Tuning a minibinder against a Hydrogenophaga esterase

The target is an esterase from Hydrogenophaga sp.

Target sequence: MQNAVMIHRLASPARLLLLFHGVGAQPHHLVPLGQALARSRPNTLVASLRAPFASDLGQGWQWFSVREVTEANRPARVAAAMPLFVQAVRDWQASCGVGPEATDLIGFSQGAIMALESTQHAPGLAHSVTAIAGRFAQPPQRPLGDTRVHLVHGSADPVMPVQCARDARDALAALQSPASLDIVDGMGHSIDLRALAAVQRHLPGGTAPAQVPA

Starting binder: SDSEIRLSKNGKVRVSFNYESIELPIPTIEQLEEFLESLSEVIPDLTDEDIKEILDAYKNKKSIKIRFR

Predicted starting complex, target first:
Amino acid sequence: MQNAVMIHRLASPARLLLLFHGVGAQPHHLVPLGQALARSRPNTLVASLRAPFASDLGQGWQWFSVREVTEANRPARVAAAMPLFVQAVRDWQASCGVGPEATDLIGFSQGAIMALESTQHAPGLAHSVTAIAGRFAQPPQRPLGDTRVHLVHGSADPVMPVQCARDARDALAALQSPASLDIVDGMGHSIDLRALAAVQRHLPGGTAPAQVPA
Amino acid sequence: SDSEIRLSKNGKVRVSFNYESIELPIPTIEQLEEFLESLSEVIPDLTDEDIKEILDAYKNKKSIKIRFR
């Protein structure tokens, strides 16, 4: 039984990169992203994790139900799922011998909500969280400490309005925990090459290919 | 469901599940094949024939769209 896709495996990784897909998808959805990031990160173990529950959408997987989700009920749904999310991350850290200080999380959509909210529910779980097309379920109330947050969002996203990313940035700045924000002009609810470039700029562990223009 | 793989002539691969899509270049046919084979393990509607068609389109710098459930 497979609850994750191994994108890049090695015996003694220096870093751990975990990817979290959106509602109704498979971990395989993020394989192209993971492959691109792994190409310049030979010492990073890269895996895409499957969400634990069958999706409301009739196929794929989810962290929490989006059926009749509201601003009022989303925080409780995220909180209920958080122990599973945190345990999955900690299990991978233990399995590959990489601690929180060398762990990076990237989430897309619902996966981004879980990754962002992990900074509130389990401070210090990861070195960084990159949220693509994400939001907090409720305004963050805890400073990030040493954890870094990077927000990447399409300006034309019809599913997750770009204002969600601006709100997250502003709320974190108010907690003395500034996050980076990269808005990809014209991108919808998606990850394209410009979003990949934004992720690459912030993600640790990369090596630039020799003599290759950016 | 609205799931699909779309390959552009320039090697960009768009993978969509419902309303969520990722569109990135996959720079080698070996990586594309690895990805498609891995995906077919969980998407039965993505057949060996579909994979061959996508790989042929990639080699010939042609576009193709395959829908699946």
């Amino acid at each position: 039984m497979q609850n994750a896709v191994m994108i890049h495996r090695l015996a003694s990784p220096a870093r751990l990169l975990l990817l979290f897909h959106g509602v109704g998808a498979q971990p395989h959805h993020l394989v192209p992203l993971g492959q691109a990031l792994a190409r310049s990160r030979p010492n990073t173990l890269v895996a895409s994790l499957r969400a634990p529950f069958a999706s409301d959408l009739g196929q794929g997987w989810q962290w929490f139900s989006v059926r009749e989700v509201t601003e009022a009920n989303r925080p409780a749904r995220v909180a209920a799922a958080m122990p599973l999310f945190v345990q999955a991350v900690r299990d991978w850290q233990a399995s590959c011998g990489v601690g929180p200080e060398a762990t990076d999380l990237i989430g897309f959509s619902q996966g981004a909500i879980m990754a962002l909210e992990s900074t509130q529910h389990a401070p210090g779980l990861a070195h960084s969280v990159t949220a693509i097309a994400g939001r907090f379920a409720q305004p963050p109330q805890r400073p990030l400490g040493d954890t870094r947050v990077h927000l990447v969002h399409g300006s034309a996203d019809p599913v997750m309005p770009v204002q969600c990313a601006r709100d997250a940035r502003d709320a974190l700045a108010a907690l003395q925990s500034p996050a980076s924000l990269d808005i990809v002009d014209g991108m919808g609810h998606s990850i394209d090459l410009r979003a990949l470039a934004a992720v690459q700029r912030h993600l640790p562990g990369g090596t630039a290919p020799a003599q290759v223009p950016a | 469901s609205d799931s699909e793989i779309r390959l552009s002539k320039n090697g960009k691969v768009r993978v969509s599940f419902n309303y969520e899509s990722i569109e990135l270049p996959i720079p080698t046919i070996e990586q594309l094949e690895e990805f498609l084979e891995s995906l077919s393990e969980v998407i039965p509607d993505l057949t060996d024939e579909d994979i061959k068609e996508i790989l042929d389109a990639y080699k010939n710098k042609k576009s193709i769209k395959i829908r699946f459930r």

The structures and effects on binding described here all come from computation, not experiment.

What does Asp2→Asn/Leu24→Val/Thr28→Asp do to the starting design's binding?

Result: it enhances predicted binding and becomes the baseline. On the binder's third strand, Leu24 lay against target Pro32, Leu33, Asp192, Leu193 and Leu196. The shorter valine keeps Pro32 and Leu196 and adds Ala36, and the pose shifts. Neither loop swap makes steady contact, so a better hydrophobic fit at 24 is a plausible, unproven cause.

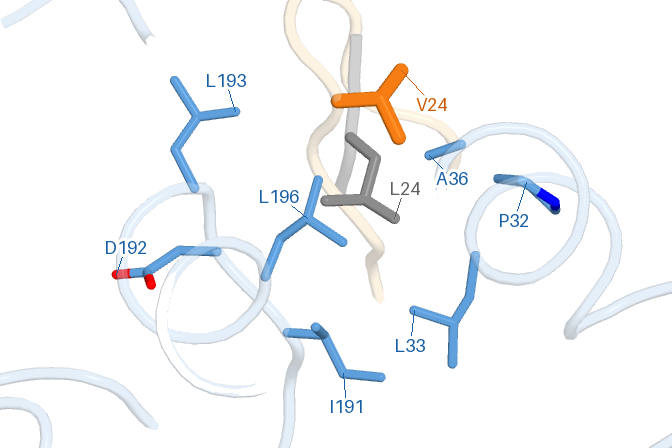
Leu24→Val near target Pro32, Ala36 and Leu196, with the old side chain gray, the new one orange and target residues blue. The close-ups each come from a single predicted structure, whose polar contacts are dashed; the text counts only contacts that most of the models share.

Would a Tyr19→Arg/Ile22→Phe/Leu39→Val candidate lose grip on the target?

Result: yes, its modelled grip loosens. Binder Ile22 sits among target Leu30, Pro32, Leu33 and Ile191. Phenylalanine reaches Phe108 but gives up Pro32 and Leu33. In the binder's helix, Val39 loses most of leucine's packing on target Val31 and Pro32, while loop position 19 stays peripheral. Poorer hydrophobic packing may explain the decline.

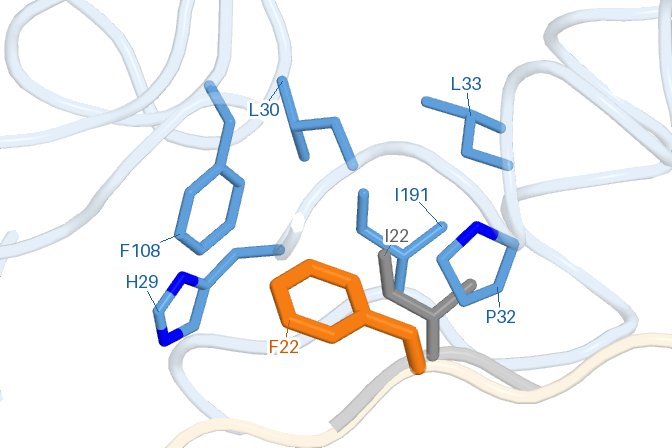
Ile22→Phe among target Leu30, Pro32, Leu33, Phe108 and Ile191.

Does Tyr19→Arg/Ile22→Val/Glu23→Gln retain, exceed or fall short of the baseline's binding?

Result: it is predicted to fall short. Binder Gln23 preserves glutamate's contacts, including backbone pairing with target Ile191, but the smaller Val22 no longer reaches target Leu30. That gap could matter, as could the altered charges at 19 and 23.

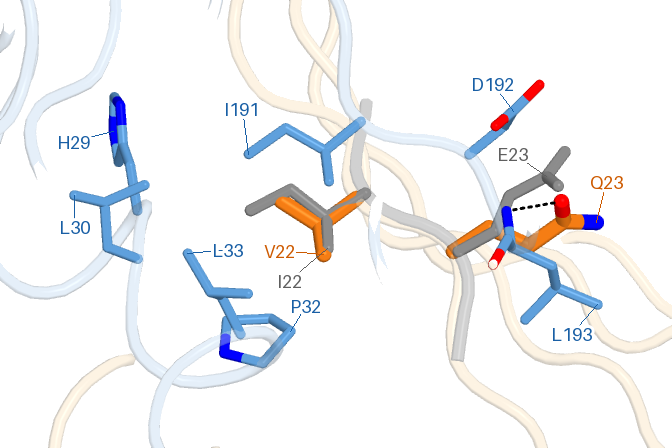
Ile22→Val/Glu23→Gln beside target Leu30, Ile191, Asp192 and Leu193.

How does Glu34→Gln/Ser38→Trp/Ile43→Asn affect binding?

Result: it severely impairs computed binding. Neutralizing binder Glu34 removes a salt bridge to target Arg39. Trp38 lies against target Val5 and Val31, and Asn43 hydrogen-bonds to target His28, where the old residues made only glancing contact. Yet the pose shifts, and binder Ser21 loses its backbone bond to target Ser190. The bulky indole may gain contact by displacing the rest of the binder.

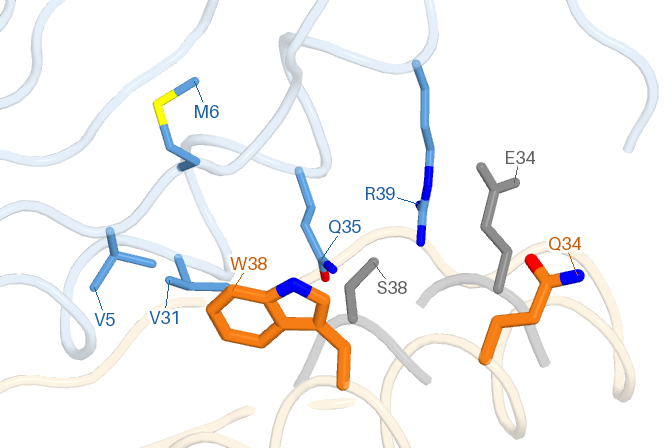
Ser38→Trp/Glu34→Gln near target Val5, Val31, Gln35 and Arg39.

With Ile22→Leu/Glu34→Asp/Leu39→Phe, would the binder's hold slacken?

Result: yes, its predicted hold weakens sharply. Binder Leu22, branched differently from isoleucine, misses target Leu30. Asp34 keeps its charge but loses the bridge to target Arg39, presumably for lack of reach. Phe39 keeps leucine's partners. Even conservative swaps can remove contacts, though these cannot be weighed separately.

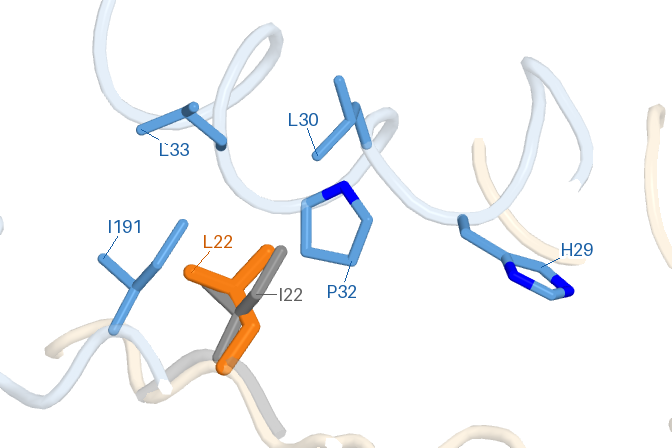
Ile22→Leu among target Leu30, Pro32, Leu33 and Ile191.

Where does Glu23→Asp/Val24→Phe/Gln31→Leu stand against the baseline?

Result: it falls far short in the prediction, with no reliable placement on the target. We can reason only from the old contacts. Phenylalanine may crowd binder Val24's niche between target Pro32, Ala36 and Leu196. Asp23 shortens a side chain that lay along target Leu193, and Leu31 cannot reproduce glutamine's hydrogen bond to target Arg39.

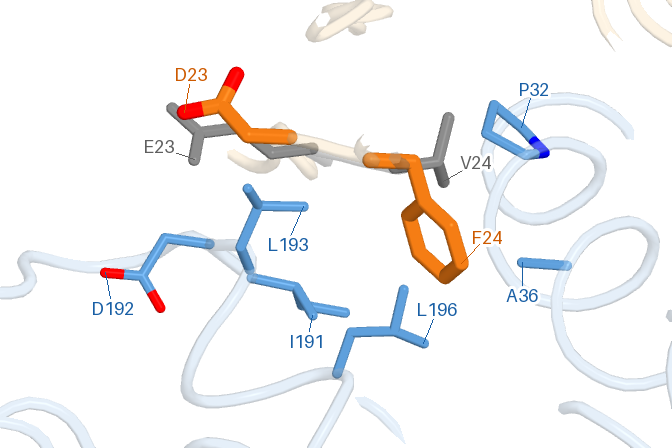
Val24→Phe/Glu23→Asp laid onto the baseline pose, near target Pro32, Ala36, Leu193 and Leu196.

What happens to binding with Glu23→Asp/Pro25→Ile/Phe35→Tyr?

Result: modelled binding is impaired. Binder Asp23 still pairs with target Ile191 but loses both its packing and its hydrogen bond with Leu193, suggesting that glutamate's length helps. Binder Ile25 keeps target Leu193 but drops Pro213. Tyr35 gains a hydrogen bond to target His28's backbone, and the pose shifts.

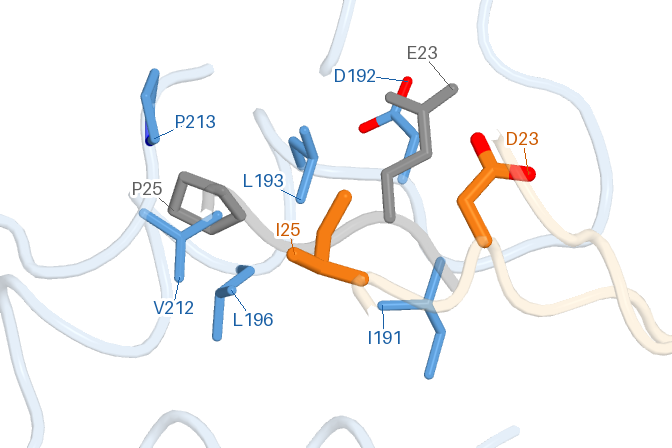
Glu23→Asp/Pro25→Ile beside target Ile191, Asp192, Leu193 and Pro213.

If Ile22→Asn/Glu34→Ala/Val42→Pro were made, would it lose grip?

Result: yes, its computed grip loosens drastically, and no dependable pose emerges. Binder Asn22 brings a polar amide to a hydrophobic site, and Ala34 cannot bridge to target Arg39. Proline may distort the helix where binder Val42 met target Val5, His28 and Val31. Any of these could contribute.

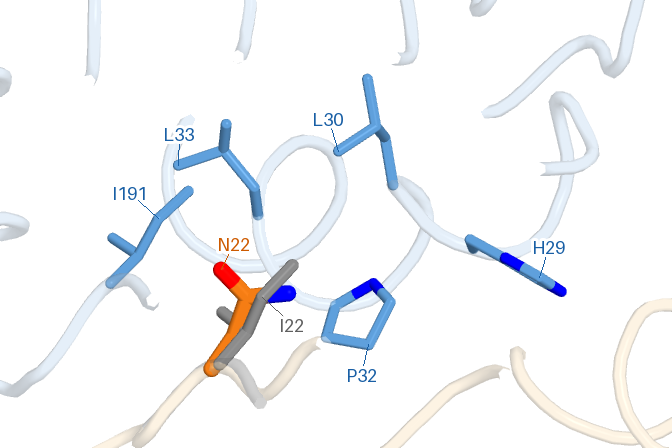
Ile22→Asn laid onto the baseline pose, among target Leu30, Pro32, Leu33 and Ile191.

Does Tyr19→Gly/Phe35→Ile/Val42→Tyr match, beat or trail the baseline?

Result: it beats it in predicted binding and becomes the new baseline. Binder Gly19, like tyrosine, only brushes target Ser190. Ile35 gives up target Pro32 but stays on Gln35, adding a backbone hydrogen bond. Tyr42 keeps target Val5 and His28 while losing Val31. Its ring may suit that histidine, but the contacts do not clearly explain the gain.

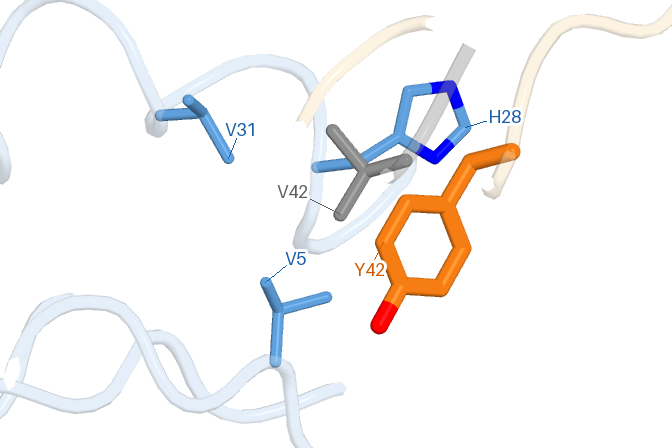
Val42→Tyr beside target Val5, His28 and Val31.

What does Ile22→Thr/Glu23→Phe/Tyr42→Gln do to binding?

Result: it greatly impairs predicted binding, leaving the pose uncertain. Binder Thr22 keeps isoleucine's branching but brings a hydroxyl toward target Leu30, Leu33 and Ile191. Phe23 has no side-chain group to hydrogen-bond with target Leu193's backbone, and Gln42 removes the ring beside target His28. The cost may well be shared.

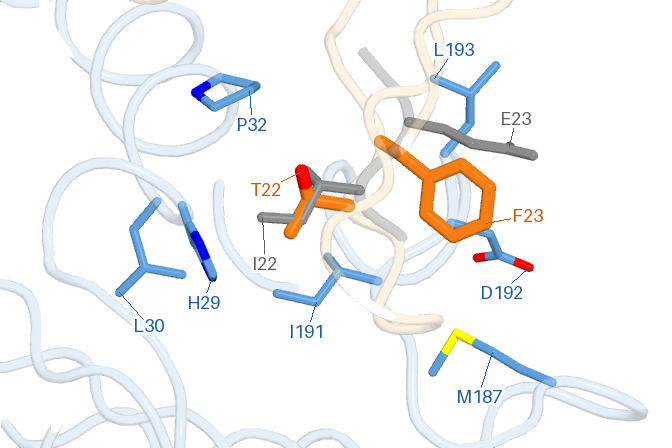
Ile22→Thr/Glu23→Phe laid onto the baseline pose, near target Leu30, Ile191 and Leu193.

Would Val13→Leu/Pro27→Glu/Ser38→Leu loosen the binder's hold?

Result: no, the modelled hold tightens, and all these swaps carry forward into the baseline. Binder Leu38 covers target Val5, Ile7 and Val31, a hydrophobic patch that serine scarcely reached. In the loop, Glu27 forms a salt bridge with target Arg39, where proline had no steady partner. Position 13 remains out of contact. Both the packing and the charge pairing probably help.

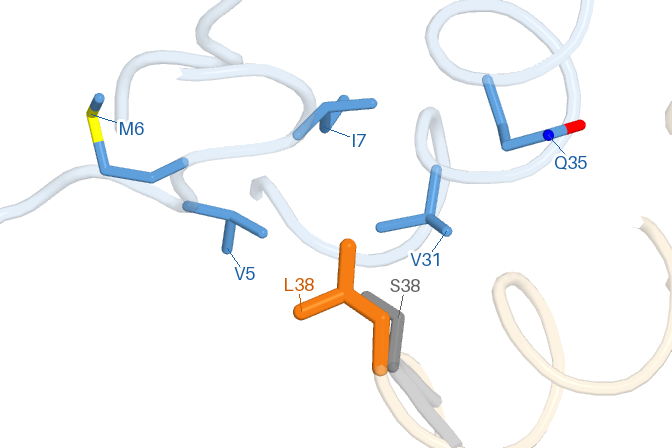
Ser38→Leu beside target Val5, Ile7 and Val31.

Does Glu23→Arg/Gln31→Gly/Leu39→Thr keep, surpass or fall below the baseline's binding?

Result: its computed binding falls below. Binder Arg23 keeps the backbone pairing but loses the hydrogen bond to target Leu193. Gly31 surrenders most contact with target Gln35 and Arg39, and Thr39 only grazes target His28 and Val31, where leucine packed. Binder Glu27's salt bridge also disappears. The helix seems to need side chains long enough to meet the surface.

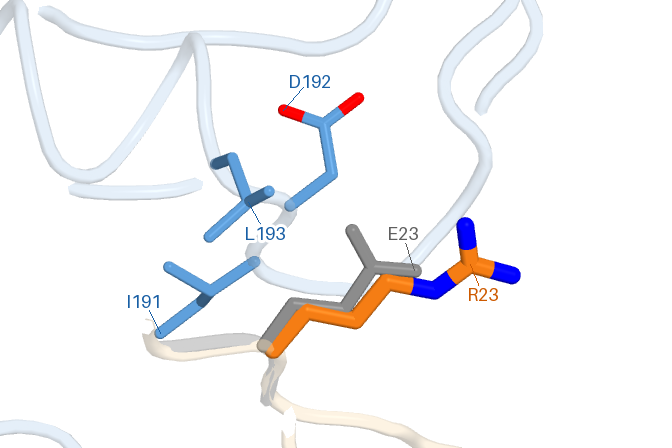
Glu23→Arg beside target Ile191, Asp192 and Leu193.

How does binding respond to Asn18→Ile/Leu38→Tyr/Ile43→Phe?

Result: it is predicted to weaken. Binder Tyr38 hydrogen-bonds to the backbone of target Met6 and Ile7 but loses leucine's packing on Ile7. Phe43 moves from target His28 to His29, while position 18 stays marginal. Binder Phe17 and Leu39 also lose target His28, so the added rings may unsettle their neighbours.

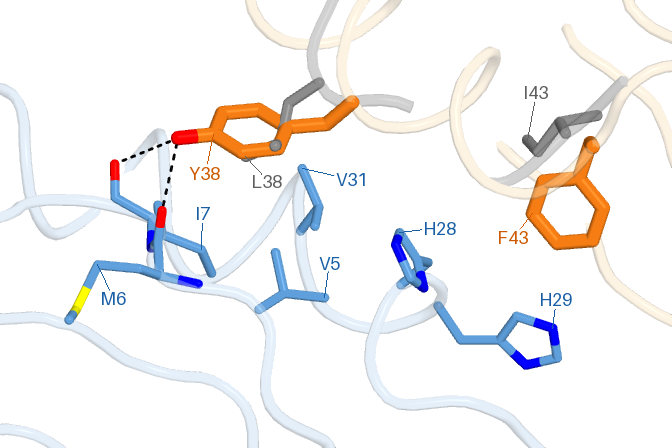
Leu38→Tyr/Ile43→Phe near target Val5, Met6, Ile7, His28 and His29.

Would an Asn18→Ile/Glu20→His/Ile43→Val candidate lose grip?

Result: no, its predicted grip stays about the same, and the baseline is unchanged. Binder Ile18 now rests on target Ala25 and His29. His20 keeps glutamate's contact with target His189, adding a hydrogen bond to its backbone and packing on Phe108. However, Val43 recedes from target His28, and binder Ser21 loses a hydrogen bond to target Ser190. Gains and losses may cancel.

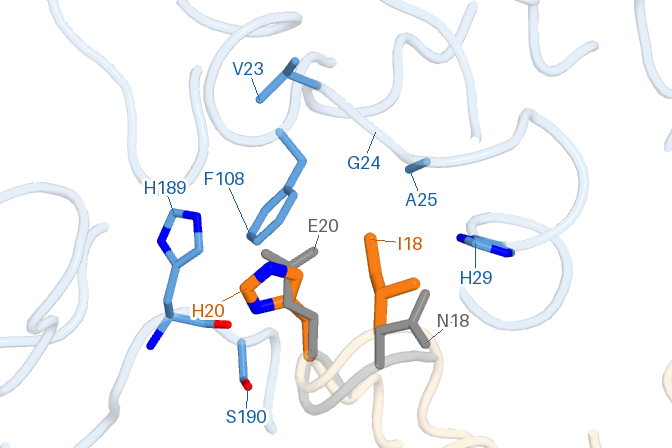
Glu20→His/Asn18→Ile near target Ala25, His29, Phe108 and His189.

Does Phe17→Met/Glu23→Lys/Val24→Glu retain, exceed or fall short of the baseline's binding?

Result: it is computed to fall far short, in a different pose. Binder Met17 loses phenylalanine's contacts with target His28 and His29, and Lys23 no longer pairs with target Ile191. Glu24 leaves valine's hydrophobic niche for target Pro158, Gly188 and His189. Burying a charge is costly, which may drive the rearrangement.

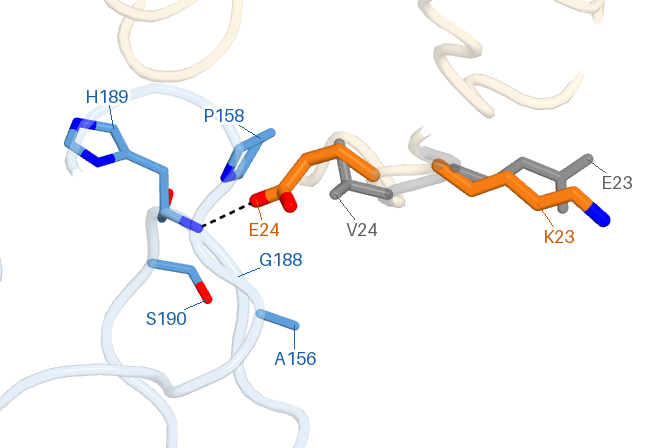
Val24→Glu/Glu23→Lys near target Pro158, Gly188 and His189, with the old binder laid onto the new pose.

The best design is therefore the baseline reached with Val13→Leu/Pro27→Glu/Ser38→Leu. Its modelled interface is confident, and its predicted binding is far better than the starting design's.

Final binder: SNSEIRLSKNGKLRVSFNGESIEVPIEDIEQLEEILELLSEYIPDLTDEDIKEILDAYKNKKSIKIRFR

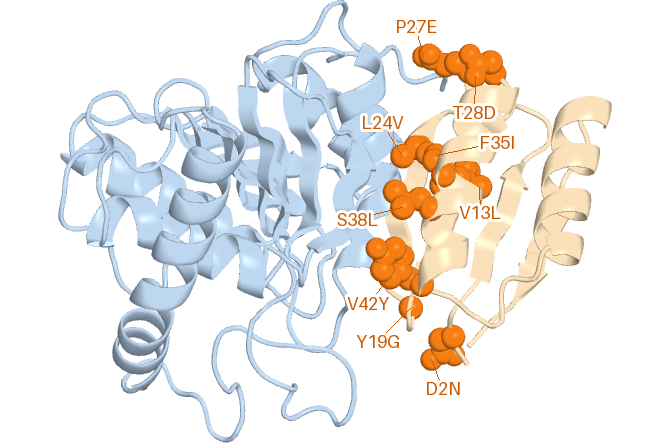
The final complex, with the target pale blue, the binder pale orange and side chains that differ from the start as orange spheres.

What, then, does this target want? Swaps came in groups, so preferences at single positions are inferences. The predictions favor a binder strand whose Ser21 and Glu23 pair with target Ile191's backbone, with further hydrogen bonds to Ser190 and Leu193. Beside them, they favor compact hydrophobic side chains: Ile22 against target Leu30, Leu33 and Ile191, and Val24 against target Pro32, Ala36 and Leu196.

Along the binder's helix, they favor Leu38 on target Val5, Ile7 and Val31, and Leu39 and Tyr42 around target His28, which binder Phe17 and Ile43 also contact. The polar edge suits acidic binder residues, Glu27 and Asp28, at target Arg39, with binder Gln31 and Glu34 hydrogen-bonding to target Gln35.

The predictions argue against replacing binder Ile22 or Glu23, putting bulk or charge at 24, placing large aromatics at 38, or shrinking 31 and 39. Added contacts seem worthwhile only when the strand pairing and hydrophobic fit survive.